The target was a DUF2442 domain-containing protein from Sphingobium.

Target sequence: MGELTQEQFEEAVRRGEHDLAIKPRARAVRYDRSSGRIMIDLVSGATFSFPATLAQGLERASADRLEKVEIAGAGFGLHWEELDADLTVEGLLAGRFGSLRYMAQRFGSDWDSEAAE

Starting nanobody, numbered sequentially along the chain: EVQLVESGGGVVQPGGSLRLSCAASGFAFRHSALYWYRQAAGIERELIASINIYGAILYVDSVKGRFTISRDNSENTMYLQMNSLRAEDTGLYYCTAIEYSRRGFELEPKGTYWGQGTLVTVSS

Predicted complex (target, then binder):
């Protein structure tokens, strides 16, 4: 086990999340049919992915349409022309998969049943 | 009595595979972001993979394509499948969870929890 203090450990977790949030530009993007995930290569070298079904505008789309994704905004955004869908890389890394209204409607009830936890 | 218990570490040859598990109890696992870190002797520990409450996944460059993180909310367990292991993967692997609560749409950290670590040795 190492000699890490609680403070050192928490700092490393915060630093990892902070470093990824500071550098939120995509270098490449694709849809992976086998996993159903949007795969994003970040300029930092890290790879970020999420299930397409999480995101507003993608959640019911066909694989053929999901594959037609483009990097937009100099790497700060992703665009699906056939779905008229746009997502920001910064937002995705922060856990935002759509508008605030979408997130509240889609995921808000998951938190209403704390006793089930 | 929050617990994170890693298992699955051991000695393996280069090119080999291991599957690590992190079994959790005492907190809301499904409302937690989960992380794997590793630490080699004498160097800073590093984040290698994470999976958030919604299933979004991040890998750092050194492990992408070789490691797969996953979570099973019904079993309160996170996994790390490690393939094509190299000598530089040797180290102590530990899981971390950040439990969240929700205020409106925003998530607030409620607690940060650590495991004890499991040792992975890739012998050459």
């Amino acid at each position: 086990m190492g000699e890490l203090t609680q403070e050192q450990f928490e700092e490393a977790v915060r630093r990892g999340e902070h470093d990824l949030a500071i550098k939120p530009r995509a270098r490449a993007v694709r849809y992976d049919r086998s996993s159903g995930r949007i795969m994003i290569d970040l300029v930092s070298g890290a790879t970020f992915s999420f299930p397409a079904t999480l995101a507003q505008g993608l959640e019911r789309a066909s694989a053929d349409r999901l594959e037609k994704v483009e990097i937009a905004g100099a790497g700060f955004g992703l665009h699906w022309e056939e779905l008229d869908a746009d997502l920001t890389v910064e937002g995705l890394l922060a856990g935002r998969f759509g508008s605030l209204r979408y997130m509240a409607q889609r995921f808000g009830s998951d938190w209403d049943s704390e006793a089930a936890e | 009595e929050v617990q994170l218990v890693e298992s699955g570490g051991g000695v393996v040859q280069p090119g080999g595979s291991l599957r690590l598990s992190c079994a959790a109890s005492g907190f809301a696992f499904r409302h937690s972001a989960l992380y794997w870190y590793r630490q080699a002797a004498g160097i800073e520990r590093e984040l290698i993979a994470s999976i958030n409450i919604y299933g979004a996944i991040l890998y750092v460059d050194s492990v992408k394509g070789r490691f797969t993180i996953s979570r099973d909310n019904s079993e309160n367990t996170m996994y790390l499948q490690m393939n094509s292991l190299r000598a530089e993967d040797t180290g102590l692997y530990y899981c971390t969870a950040i439990e969240y609560s929700r205020r409106g749409f925003e998530l607030e950290p409620k607690g940060t929890y650590w495991g004890q670590g499991t040792l992975v040795t890739v012998s050459s």

All structures and changes in binding described here came from prediction, not from measurement.

The first trial made two swaps in the binder's CDR2, N52→Y and I57→R. N52 had only grazed target G95 and F97, while I57 had rested against target R37 and formed a backbone hydrogen bond with target S49. The variant was predicted to bind far more weakly than the starting design, which remained the current lead. No reliable binding geometry emerged. Tyrosine may have crowded a tight space, or arginine may have been repelled by R37, but the two effects could not be separated.

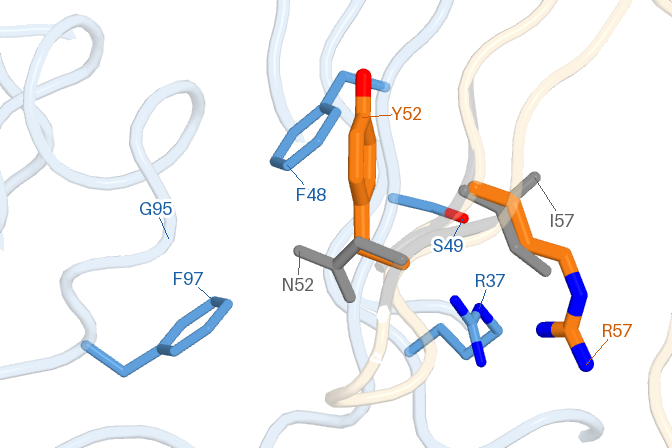
N52→Y and I57→R overlaid on the earlier pose near target R37, F48, S49, G95 and F97, with old side chains gray, new ones orange and target residues blue. The close-ups each come from a single predicted structure, whose polar contacts are dashed; the text goes by what most predictions agree on, which may be fewer bonds.

Trial 2 made the single swap L58→F in CDR2, where leucine had lain against target L20 and F48. This was predicted to weaken binding greatly, and the binder could not be placed with confidence. Both side chains are hydrophobic, so the likely difficulty was the size and shape of the rigid ring.

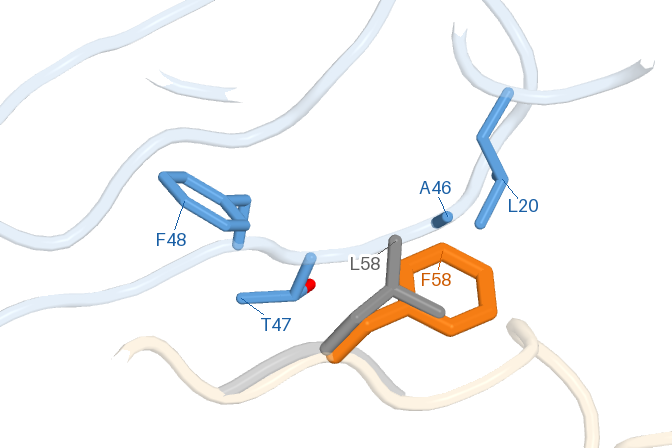
L58→F overlaid on the earlier pose beside target L20, A46, T47 and F48.

Trial 3 combined H31→Y in CDR1 with A56→G in CDR2. H31 had hydrogen-bonded to the backbone of target D110 and touched target W111, and A56 had met target F48. Predicted binding became much weaker, with no dependable model of the complex. Tyrosine may have been too long to keep the histidine's bond, while glycine removed a methyl contact and could have loosened the loop. Either might have been responsible.

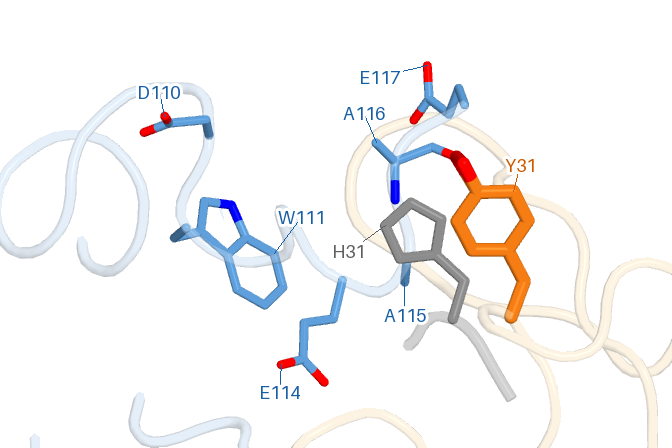
H31→Y with target D110, W111 and E114 through E117.

In trial 4, A28→T in CDR1 accompanied E108→V in CDR3. Neither original residue had kept a steady contact with the target. The pair was predicted to strengthen binding, and both swaps were carried forward in the current lead. The new residues made no lasting contacts either, and binder I53 lost its contact with target W111, so the contacts did not explain the gain.

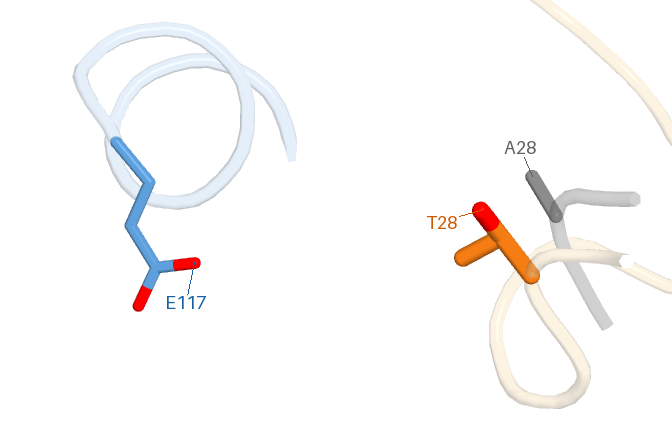
A28→T shown with target E117.

Trial 5 changed CDR3 through R102→E and P109→W. R102 had lain against target G108 and W111 and hydrogen-bonded to the G108 backbone, whereas P109 had no regular partner on the target. The design was predicted to bind far more weakly than the current lead, and its placement was uncertain. A glutamate side chain could supply neither arginine's reach nor its hydrogen-bond donors, although replacing proline might also have altered the loop.

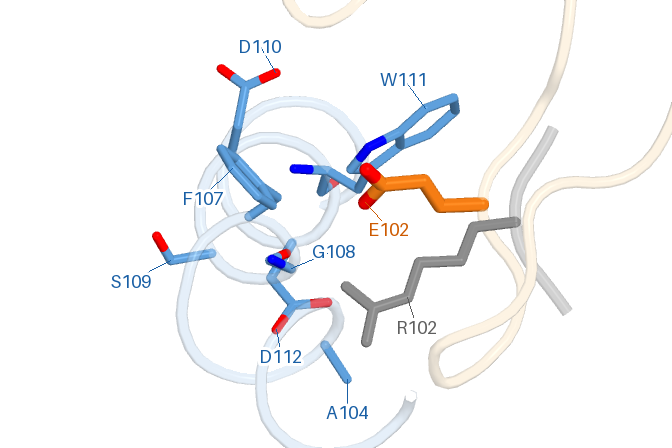
R102→E overlaid on the earlier pose among target A104 and F107 through D112.

Trial 6 made R102→G alone, replacing the arginine that had met target G108 and W111. The swap was predicted to weaken binding sharply, and no trustworthy pose was found. A change at this position was thus enough by itself, probably because glycine gave up the side-chain contacts and made CDR3 more flexible.

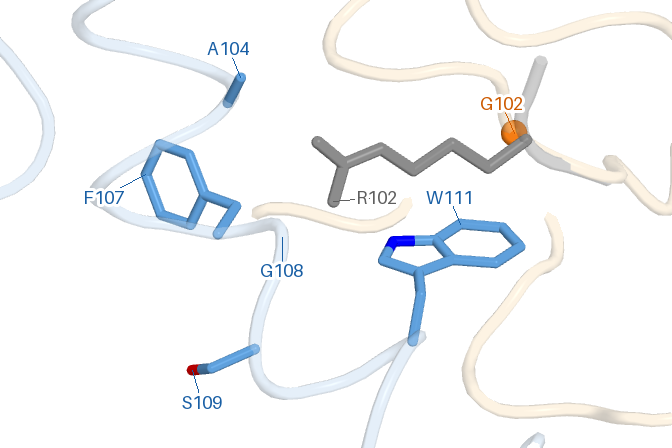
R102→G overlaid on the earlier pose near target F107, G108 and W111.

Trial 7 introduced R102→L at the same site beside target G108 and W111. This variant was also predicted to bind much more weakly, with no well-defined complex. Leucine offered hydrocarbon surface but lacked arginine's length and charged tip, which suggested that nonpolar bulk alone did not satisfy the site.

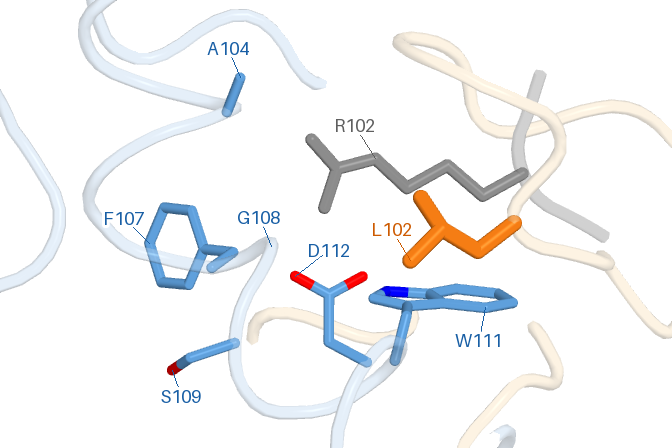
R102→L overlaid on the earlier pose near target G108, W111 and D112.

Trial 8 returned to CDR2 with I57→S. Isoleucine had leaned on target R37 while its backbone paired with target S49. Binding was predicted to be far weaker. Serine preserved the backbone pairing and formed a hydrogen bond to R37 in place of the packing contact. That bond probably had to compete with water, making it a poor exchange for nonpolar cover of the arginine's long side chain.

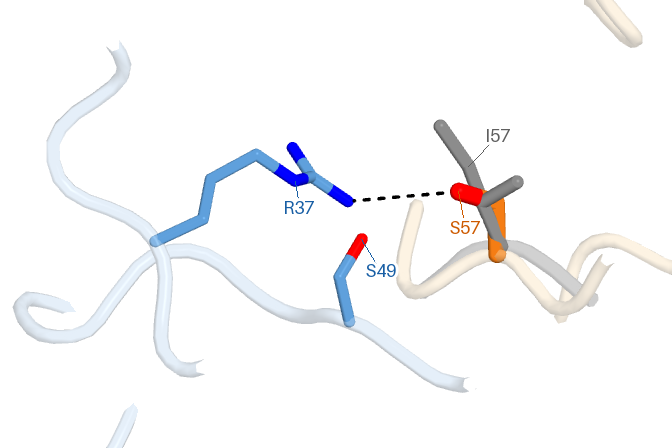
I57→S beside target R37 and S49.

In trial 9, I57→L replaced the same isoleucine, the neighbor of target R37 and S49, with its isomer. The variant was predicted to bind more tightly and became the current lead. Leucine kept those contacts, but the binder shifted on the target. Binder L58 now reached target A46, binder D61 made a backbone hydrogen bond with target G45, and binder K64 hydrogen-bonded to target T47. Moving the side-chain branch one carbon outward may have let this whole segment settle better along the target's strand.

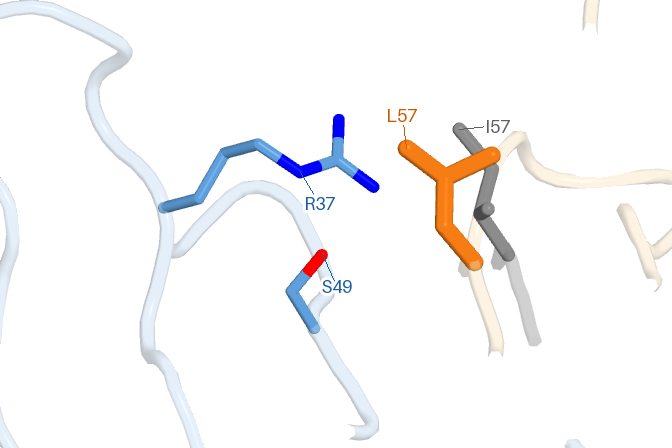
I57→L beside target R37 and S49.

Trial 10 paired Y54→F with the reversal L57→I. Binder Y54 had nestled among target L54, F97, M103 and F107, and binder L57 had contacted target R37 and S49. Together the swaps were predicted to weaken binding greatly. Phenylalanine kept the tyrosine's neighbors, but isoleucine retained only the backbone bond to S49. The pose moved, and hydrogen bonds from binder H31 to target D110 and from binder D61 to target G45 disappeared. A new salt bridge between binder R102 and target D112 apparently did not make up for these losses.

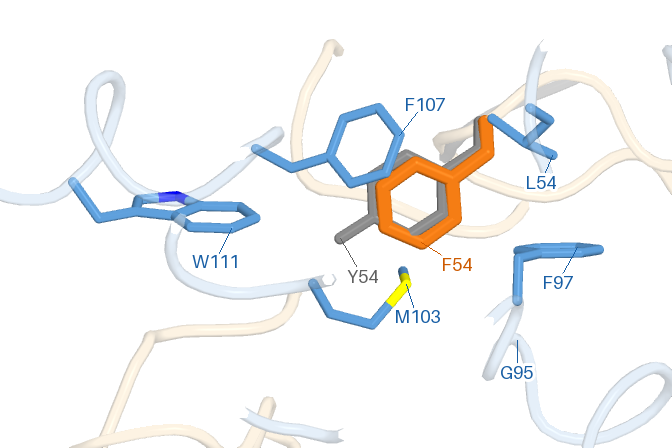
Y54→F among target L54, F97, M103, F107 and W111.

Trial 11 brought together R30→Y in CDR1 and L58→H in CDR2. R30 had only brushed target D110, while L58 had sat against target A46 and F48. The variant was predicted to bind far more weakly, and its contacts could not be assigned reliably. A polar ring plausibly suited the leucine's nonpolar site poorly, in keeping with the result for phenylalanine there, though the swap at position 30 may have contributed.

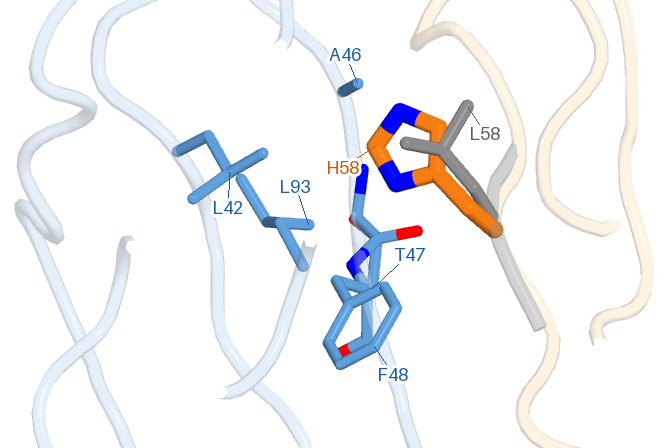
L58→H overlaid on the earlier pose near target L42, A46, T47, F48 and L93.

Trial 12 consisted of L57→F and R102→H. L57 had adjoined target R37 and S49, and R102 had bonded to the backbone of target G108 while touching target W111. Much weaker binding was predicted, without a convincing arrangement of the two proteins. Histidine probably fell short of arginine's reach, as the earlier replacements had, so the trial said little about phenylalanine at position 57.

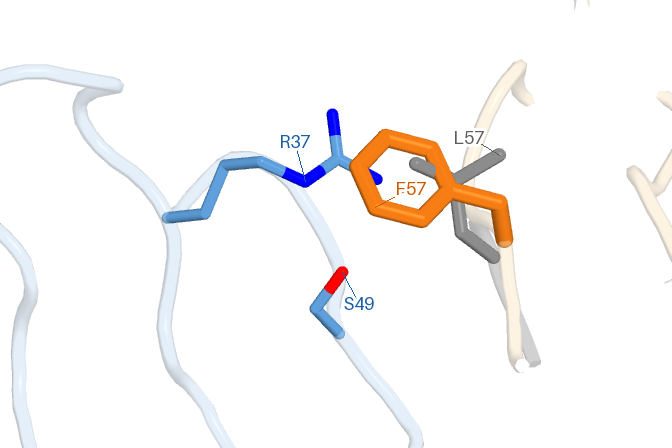
L57→F overlaid on the earlier pose next to target R37 and S49.

In trial 13, L57→Q came with R103→H in CDR3. The leucine had engaged target R37 and S49, but R103 had made no persistent contact. These swaps were predicted to weaken binding severely and left the pose unresolved. A polar residue at position 57 was a plausible cause, given the result for serine, but an indirect role for R103 could not be excluded.

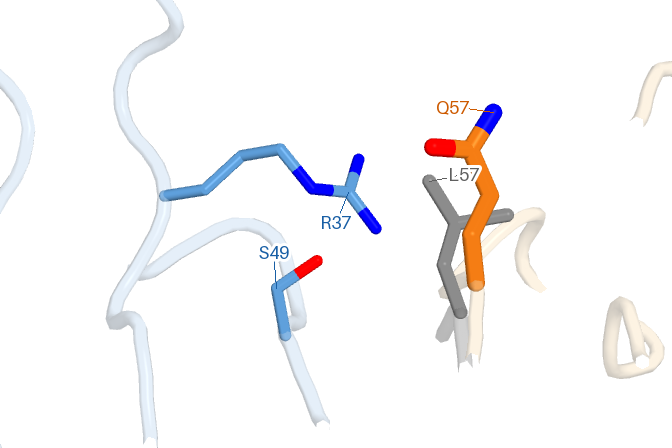
L57→Q overlaid on the earlier pose next to target R37 and S49.

Trial 14 combined L57→R, at the contact with target R37 and S49, and R102→L, at the contact with target G108 and W111. The design was predicted to bind far more weakly and yielded no credible complex. R102→L alone had been very costly in trial 7 and could have accounted for this result. Placing a positive charge beside R37 may have added to the penalty.

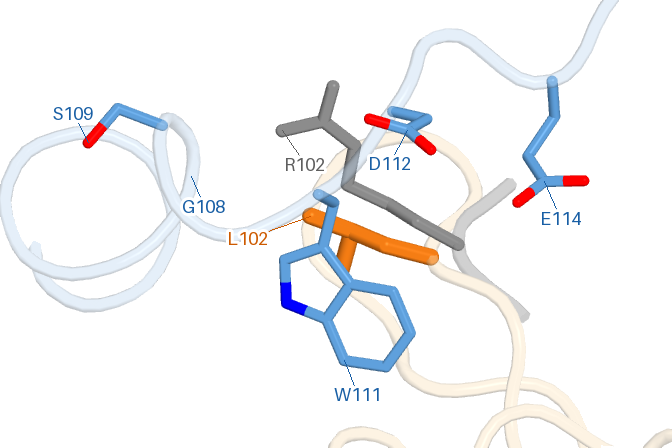
R102→L overlaid on the earlier pose near target G108, S109, W111, D112 and E114.

Trial 15 made the CDR2 swap Y59→T, at a residue that had hydrogen-bonded to target T47 backbone to backbone. Predicted binding was essentially unchanged, and the current lead kept its tyrosine. Threonine maintained the bond, although binder E106 lost touch with target L100. The position probably tolerated the change because its contact ran through the main chain and did not need the ring.

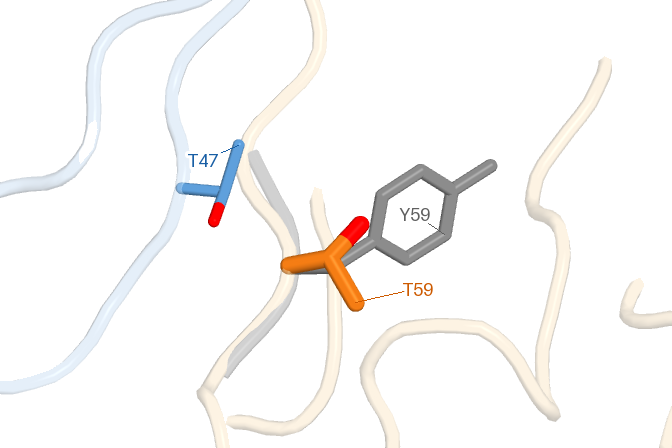
Y59→T beside target T47.

Trial 16 introduced Y54→V, where the binder's ring had been surrounded by target L54, F97, M103 and F107. The swap was predicted to weaken binding greatly, and the binder's position became uncertain. Valine, though hydrophobic, was probably too short to span this cluster and had no flat face to offer its aromatic members.

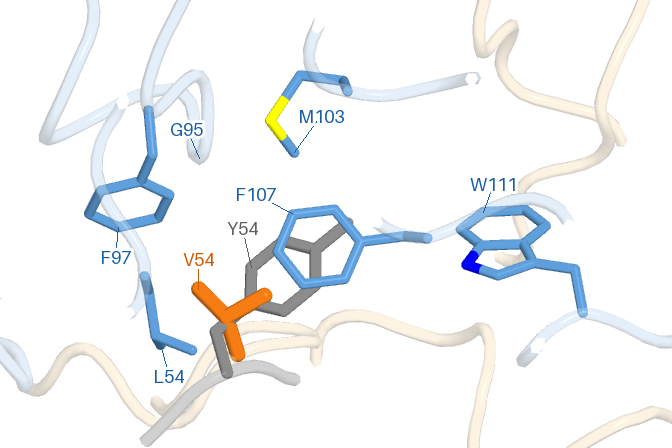
Y54→V among target L54, F97, M103, F107 and W111.

Trial 17 made Y54→F by itself, in the same cluster of target L54, F97, M103 and F107. The variant was predicted to bind more weakly, though the loss was smaller than with valine. Phenylalanine touched the same residues, so the contacts did not reveal why the hydroxyl mattered. The larger loss in trial 10 suggested that restoring isoleucine at position 57 had carried a cost of its own.

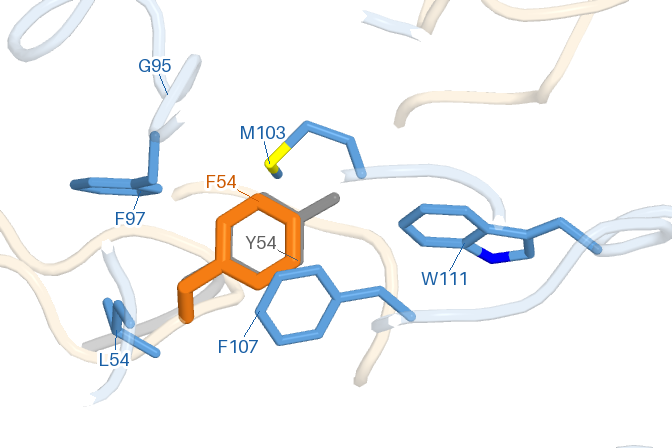
Y54→F with target L54, G95, F97, M103, F107 and W111.

Trial 18 joined Y54→F to R102→G, replacing both the tyrosine in the target's hydrophobic cluster and the arginine beside target G108 and W111. The pair was predicted to bind far more weakly than the current lead, and no pose could be trusted. Each swap had been unfavorable alone, and their separate results pointed to the missing arginine as the likelier main cause.

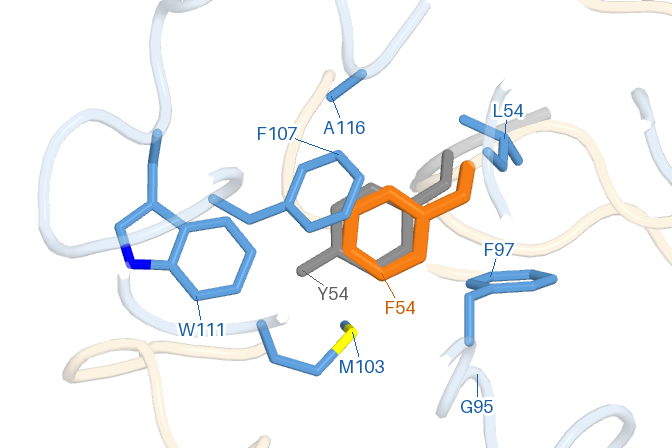
Y54→F with target L54, F97, M103, F107, W111 and A116.

The best design overall was the one from trial 9, carrying A28→T, I57→L and E108→V. It was predicted to bind far more tightly than the starting nanobody, and its interface was modelled with confidence.

Final sequence: EVQLVESGGGVVQPGGSLRLSCAASGFTFRHSALYWYRQAAGIERELIASINIYGALLYVDSVKGRFTISRDNSENTMYLQMNSLRAEDTGLYYCTAIEYSRRGFELVPKGTYWGQGTLVTVSS

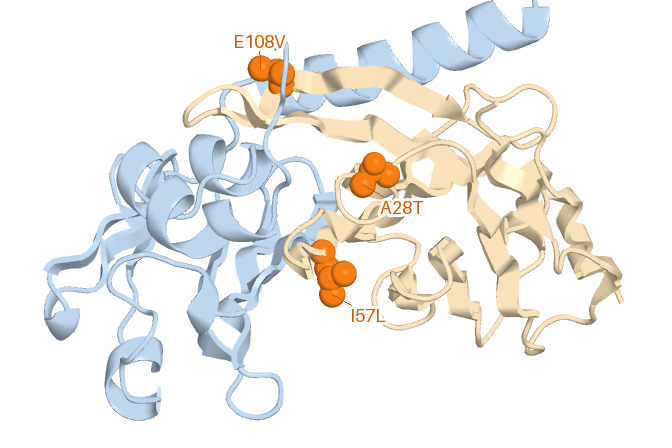
The whole final complex, with the target pale blue, the binder pale orange and the side chains that differ from the start as orange spheres.

Taken together, the predictions favored a binder that laid CDR2 and the adjoining framework along the target's strand from G45 to S49, with backbone hydrogen bonds from binder positions 57, 59 and 61. Leucine was the best residue tried at position 57, against target R37, and at position 58, against target A46 and F48. Position 59 accepted either tyrosine or threonine. The cluster of target L54, F97, M103 and F107 favored a large aromatic residue at binder position 54, with tyrosine ahead of phenylalanine and valine far behind.

Around target G108, D110 and W111, the predictions favored arginine at binder position 102, which combined a hydrogen bond to the target's backbone with contact to the tryptophan. The best design also kept binder H31 in this region and the small N52 and A56 in CDR2, although these were varied only in paired swaps. Binder T28 and V108 were favored together, without a direct contact to explain it. The changes to avoid, according to the predictions, were a small polar residue at position 57, a ring at position 58, a short side chain at position 54, and every replacement tried for R102.